The starting design is a 64-residue minibinder that lies against an rRNA methyltransferase from Planococcaceae, possibly a single domain of the enzyme. All structures and binding effects described here come from computation, not measurement.

Target: MWVSHNGKLVHMKDASRHRYKTYIKEDVLANLKELAAAHHTEVGYLLENGVMHLLEEDALTLPKQPRCAKKEFRTTMDAALFNTLTARAKQLGVPINRLLQEAVHYIDIGTVKRKDYRYRIESLK

Starting design: QLSPQIRRLIRRLIRRAGSMRSFIRGHIRHWIRRYRRSPDRRAAERRIRRKINRYLDFFHHHHQ

Predicted starting complex, target first:
């Protein structure tokens, strides 16, 4: 989002977004980066989309994951959504990161935000 | 249990996924798990078909 600050137009992050880190299997992160580039979006928006769809699931099943090399990845998501995710993880008795990793399978590419949304006139007011 | 039409679409999606084949197989495994637990198998199959078509459209326009 672009805002005026001290008479100068600056790019600043959406104030309603929560910063977080997660641990993602290296080949999955590479695939997410490729998907994000091809769809003109960001990995954070892909993960956010997956979390939204995961949280709509009443009967969530969390299969055992094989151990594998994971990479730390830092991004953002809607703050209210992250709070809901946190509450769901507590309800299920699992770490938040387990749900974030599962959310990858819930990504619906047809409904993911595109990053060019940030440059539209509506976003500038 | 999945209909022959859905199984054919899954094979097509895997063929079109290219370098993303493993990623797509993860989604398919997940969709099948949800289908097996669904009280309405017809609705679950319609949801799977929709997801397959969205990824097929994506791979057609953005990735070979």
């Amino acid at each position: 989002m672009w805002v005026s600050h001290n008479g100068k137009l600056v790019h600043m992050k959406d104030a309603s977004r929560h910063r977080y880190k997660t641990y993602i299997k290296e080949d999955v992160l590479a695939n997410l980066k490729e998907l994000a580039a091809a769809h003109h979006t960001e990995v954070g928006y892909l993960l956010e989309n997956g979390v939204m769809h995961l949280l709509e699931e009443d009967a969530l099943t969390l299969p055992k994951q094989p151990r594998c090399a994971k990479k730390e990845f830092r991004t953002t998501m809607d703050a209210a959504l992250f709070n809901t995710l946190t509450a769901r993880a507590k309800q299920l008795g699992v770490p938040i990161n387990r749900l974030l990793q599962e959310a990858v399978h819930y990504i619906d590419i047809g409904t993911v935000k595109r990053k060019d949304y940030r440059y539209r006139i509506e976003s500038l007011k | 249990q999945l209909s022959p039409q859905i199984r054919r679409l899954i094979r097509r999606l895997i063929r079109r996924a290219g370098s993303m084949r493993s990623f797509i197989r993860g989604h398919i495994r997940h969709w099948i798990r949800r289908y097996r637990r669904s009280p309405d198998r017809r609705a679950a199959e319609r949801r799977i078909r929709r997801k397959i078509n969205r990824y097929l459209d994506f791979f057609h326009h953005h990735h070979q």

The binder's M20, F23 and F58 gather around the target helix bearing L35. From binder helix 2, H27 and H30 meet the target's V104 to Y106 segment, and R33 and R34 pair with acidic residues. From helix 3, R54 and Y55 reach the target loop spanning I107 to I109. Each step mutates the parent, the best design so far.

## Step 1: position 22

The mutation is S to R at position 22, a helix 2 site with no lasting target contact. The model says it leaves the interface intact, and the parent stays. R22 forms a salt bridge with target D27, and binder R37 hydrogen-bonds to target T61. Exposure to water may limit their value.

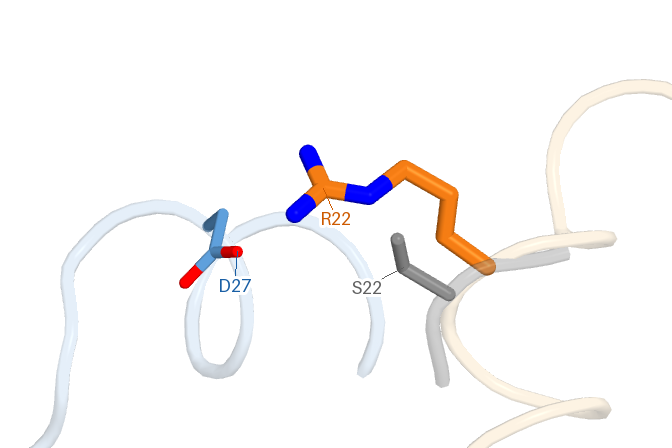
S to R at position 22 near target D27, with the old side chain gray, the new one orange and target residues blue. Throughout, dashed lines are the polar contacts of just the one model drawn; the text follows the consensus of the predictions, so the two can differ.

## Step 2: position 23

Binder F23, in helix 2, packs against target N31, L32, L35 and V104. After F to Y at position 23, the binder is predicted to hold on more loosely than the parent, which is kept. The variant cannot be placed reliably. This largely nonpolar site probably accommodates a hydroxyl poorly.

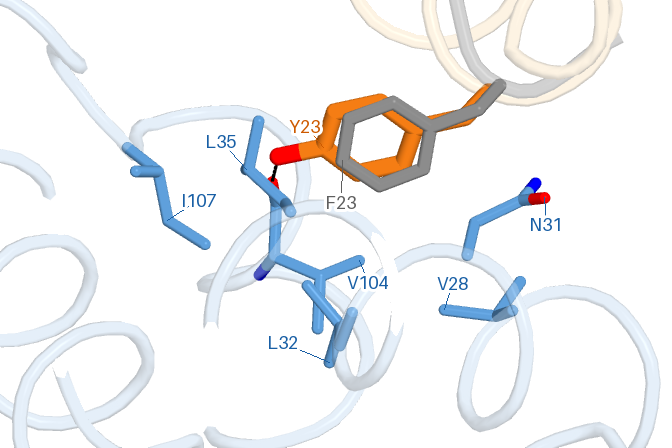
F to Y at position 23, with target N31, L32, L35 and V104.

## Step 3: position 26

G to E at position 26 adds a side chain where helix 2 grazes target H105. The mutation makes predicted binding no different and is dropped. E26 also only grazes H105, while binder R34 gains packing on target Y106. The carboxylate apparently finds no useful partner.

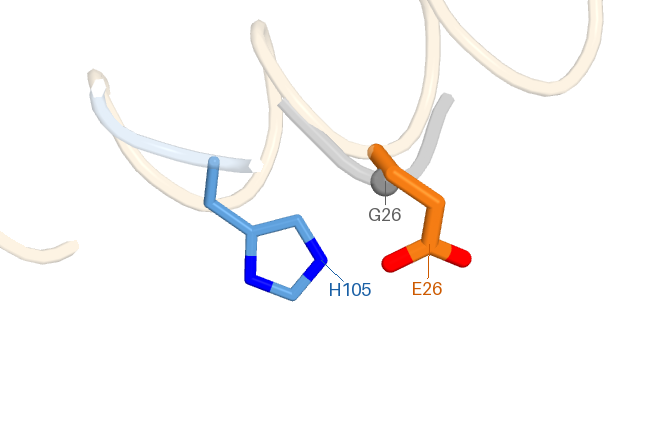
G to E at position 26, with target H105.

## Step 4: position 33

R to Y at position 33 replaces a helix 2 residue that forms a salt bridge with target E102. We would expect this variant to bind on par with the parent, which stays. Y33 packs against target T61 and hydrogen-bonds to it. Either this compensates or the salt bridge contributes little.

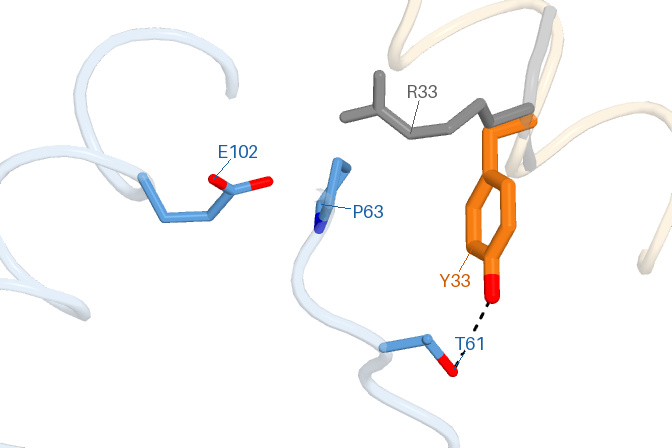
R to Y at position 33, with target T61, P63 and E102.

## Step 5: position 58

Binder F58, in helix 3, rests on target L35, A38, H39 and I109. The model says F to V at position 58 preserves the interface, and the parent is retained. V58 only brushes those residues, but binder Y55 now packs on L35, perhaps making up for the missing ring.

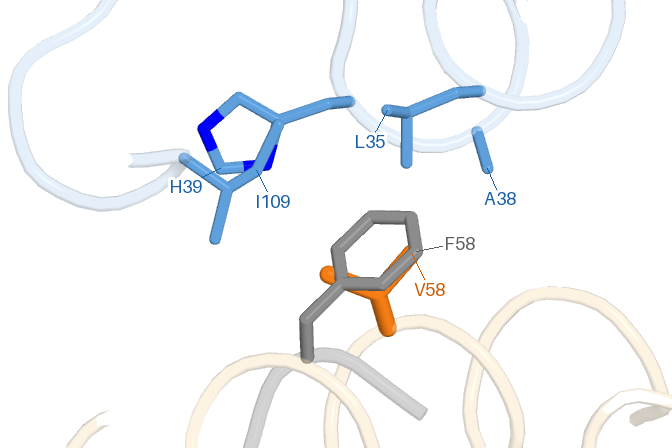
F to V at position 58, with target L35, A38, H39 and I109.

## Step 6: position 30

Binder H30, in helix 2, lies against target H105 and Y106. After H to R at position 30, the predicted hold is looser than the parent's, and the mutation is discarded. No dependable binding arrangement emerges. Arginine may be too long for this site, despite the acidic target E102 nearby.

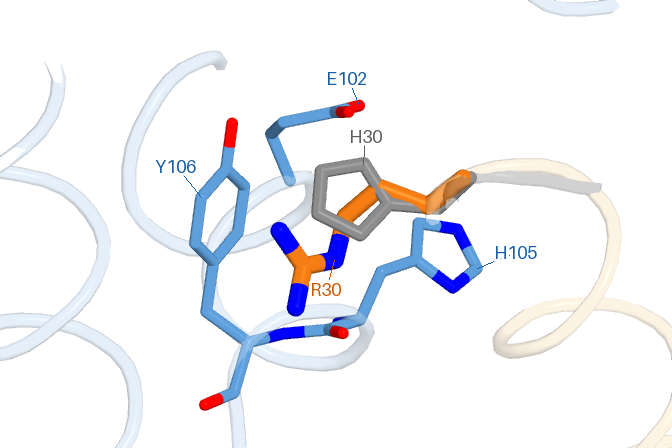
H to R at position 30, with the variant overlaid on the parent's pose beside target E102, H105 and Y106.

## Step 7: position 62

H to F at position 62 alters a helix 3 residue that packs on target A38 and hydrogen-bonds to its backbone. Computed binding is no different, so the parent stands. F62 keeps the packing without the hydrogen bond, suggesting that the bond is dispensable.

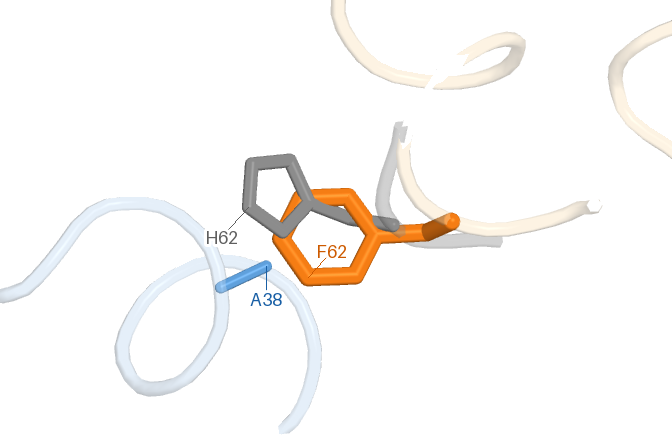
H to F at position 62 beside target A38, with the parent overlaid on the new pose.

## Step 8: position 23

Q replaces the ring that meets target N31, L32, L35 and V104 in the mutation F to Q at position 23. We would expect weaker binding than the parent's, and F23 is kept. The variant's placement is uncertain. As with tyrosine, a polar group probably suits these leucines and valine poorly.

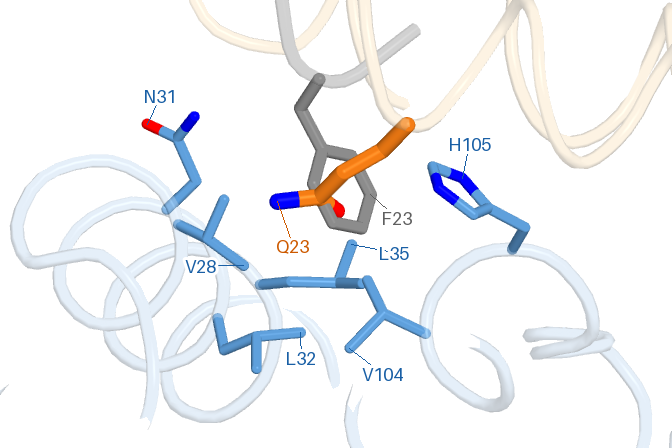
F to Q at position 23, with target N31, L32, L35 and V104.

## Step 9: position 58

F to L at position 58 puts an aliphatic side chain where the ring contacts target L35, A38, H39 and I109. The model says the interface holds about as well, and the parent stays. L58 packs only on A38 and H39. Binder M20 loses target N31, and binder Y55 loses its hydrogen bond to the target I107 backbone. The contacts do not explain why these losses are tolerated.

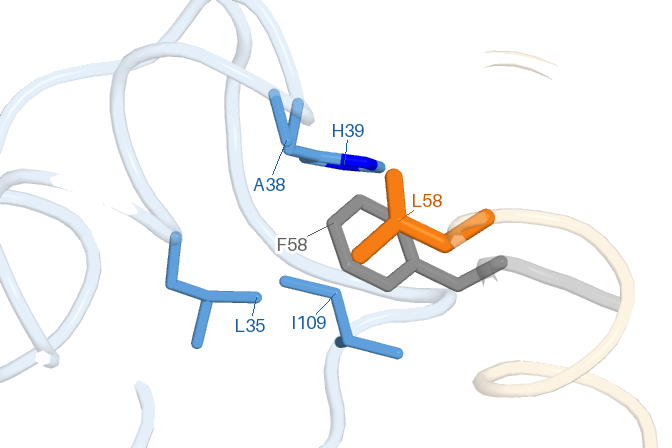
F to L at position 58, with target L35, A38, H39 and I109.

## Step 10: position 33

Binder R33 pairs with target E102. After R to W at position 33, the binder is predicted to hold on about as tightly as the parent, which remains. W33 packs on target T61 and P63. Binder H30 now hydrogen-bonds to E102, and binder R34 packs on target Y106, plausibly offsetting the lost charge pair.

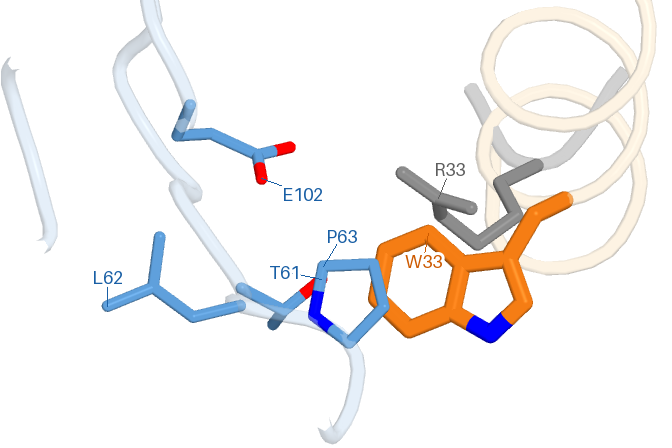
R to W at position 33, with target T61, L62, P63 and E102.

## Step 11: position 19

S to T at position 19 adds a methyl group to a loop residue that hydrogen-bonds to target E34. This makes modelled binding no different and is not adopted. T19 keeps the bond, presumably because both side chains offer a hydroxyl.

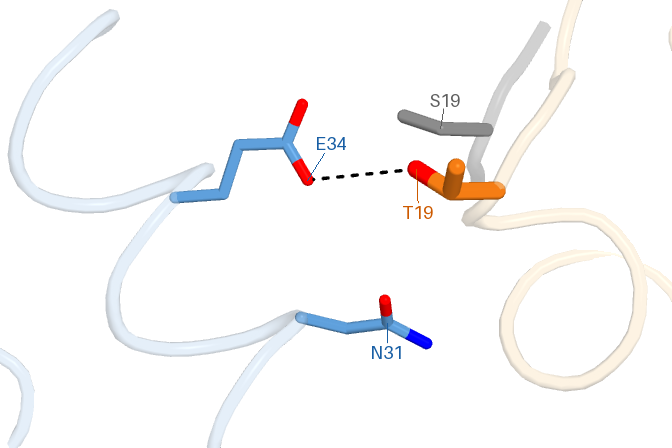
S to T at position 19, with target N31 and E34.

## Step 12: position 38

The mutation is S to A at position 38, a binder loop site without persistent target contact. Expected binding is on par with the parent's, and the parent is kept. The alanine also stays clear of the target, which probably explains the result, although binder R37 gains a hydrogen bond to target T61.

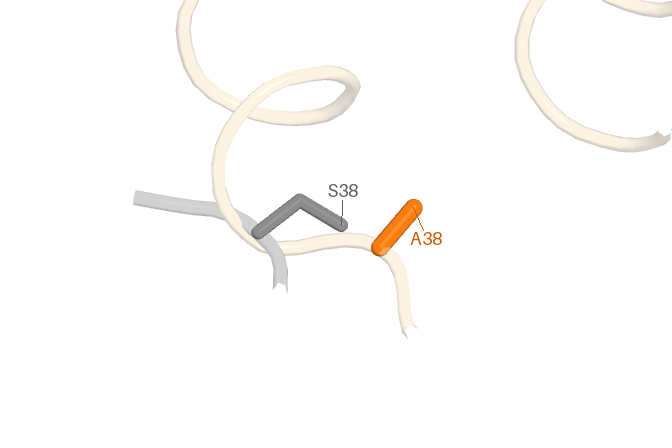
S to A at position 38, with no target residue close enough to draw.

## Step 13: position 33

R to Q at position 33 substitutes a neutral amide for the salt-bridge partner of target E102. The model says this strengthens the interface, and the variant becomes the parent.

Q33 itself only grazes target T61. Elsewhere, the binder's F23 backbone hydrogen-bonds to target H105, binder H27 bonds to the H105 backbone, and binder R29 packs on target P63, while F23 loses target L32. Tyrosine and tryptophan also remove the charge but bring no predicted gain, so glutamine's smaller size may be what lets helix 2 settle more favorably.

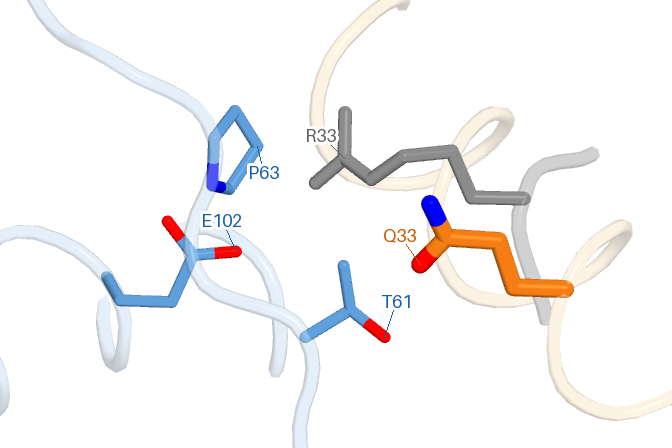
R to Q at position 33, with target T61, P63 and E102.

## Step 14: position 34

Binder R34, in helix 2, forms a salt bridge with target E57. After R to F at position 34, the binder is predicted to hold on more tightly than the parent, and the mutation is carried forward. F34 makes no sustained target contact, so the contacts do not explain the gain. An indirect effect of reducing positive charge on this arginine-rich helix is possible.

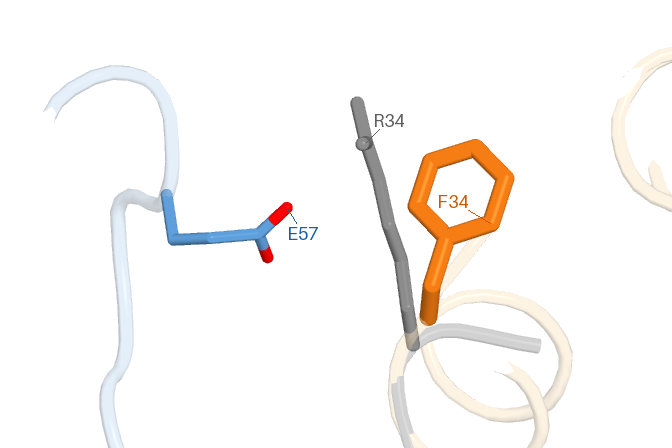
R to F at position 34, with target E57.

## Step 15: position 30

In the current parent, binder H30 packs on target H105 and Y106 and hydrogen-bonds to the H105 backbone. H to N at position 30 makes predicted binding much stronger, and this variant becomes the parent.

N30 keeps the backbone bond and the Y106 packing, and adds a hydrogen bond to target E102. The binder's S19 backbone bonds to target N31 and binder R37 packs on target A59, while binder H27 loses its bond to the H105 backbone. A compact amide probably satisfies these closely spaced polar groups where the longer arginine, tested in an earlier parent, would not fit.

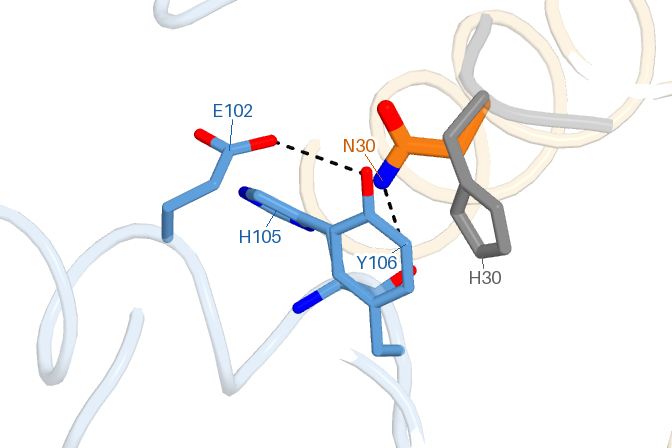
H to N at position 30, with target E102, H105 and Y106.

## Step 16: position 58

F to Y at position 58 adds a hydroxyl to a ring that now rests on target L35 and A38. We would expect binding on par with the parent's, so F58 is retained. Y58 also reaches target H39, and binder N30 hydrogen-bonds to target Y106, but the binder's S19 backbone loses its bond to target N31. The site appears permissive about side-chain shape.

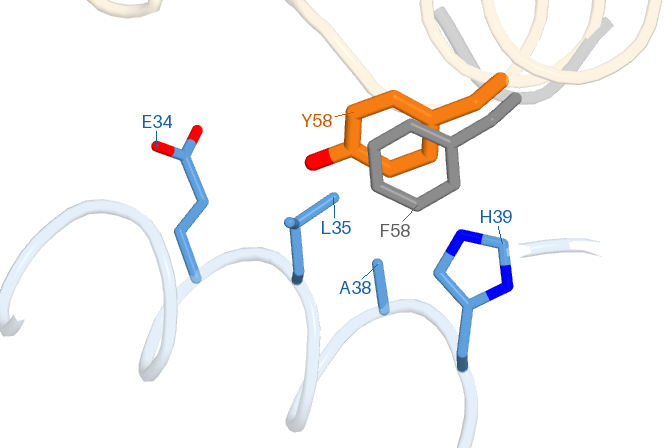
F to Y at position 58, with target E34, L35, A38 and H39.

## Final design and target preferences

The best design carries H to N at position 30, R to Q at position 33 and R to F at position 34. It is predicted to bind far better than the start, with a confidently modelled interface.

Final design: QLSPQIRRLIRRLIRRAGSMRSFIRGHIRNWIQFYRRSPDRRAAERRIRRKINRYLDFFHHHHQ

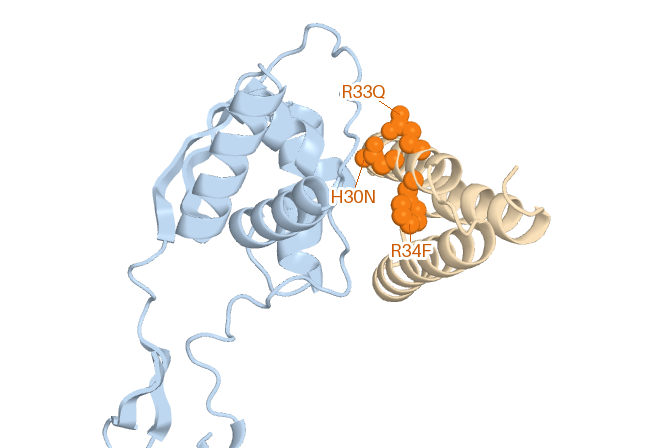
The final complex, with the target pale blue, the binder pale orange and side chains that differ from the start as orange spheres.

The predictions favor a nonpolar ring at binder position 23, against target L32, L35, V104 and I107, and a compact amide at position 30, bonding to target E102 and the H105 backbone. They favor glutamine over arginine or large aromatics at 33, and phenylalanine over arginine at 34. The starting salt bridges at those sites appear unnecessary, and in the final model binder R29 and R37 pair with target E102 and E57 instead.

Binder M20 adds packing near target L35, binder H27 and Y55 hydrogen-bond to the target backbone, and binder K51 and R54 pair with target D108, although none of these was varied. Position 58 accepts F, V, L or Y, and the mutations tried at 19, 22, 26, 38 and 62 make little predicted difference. The predictions argue against polar groups at position 23 and a long, charged side chain at position 30.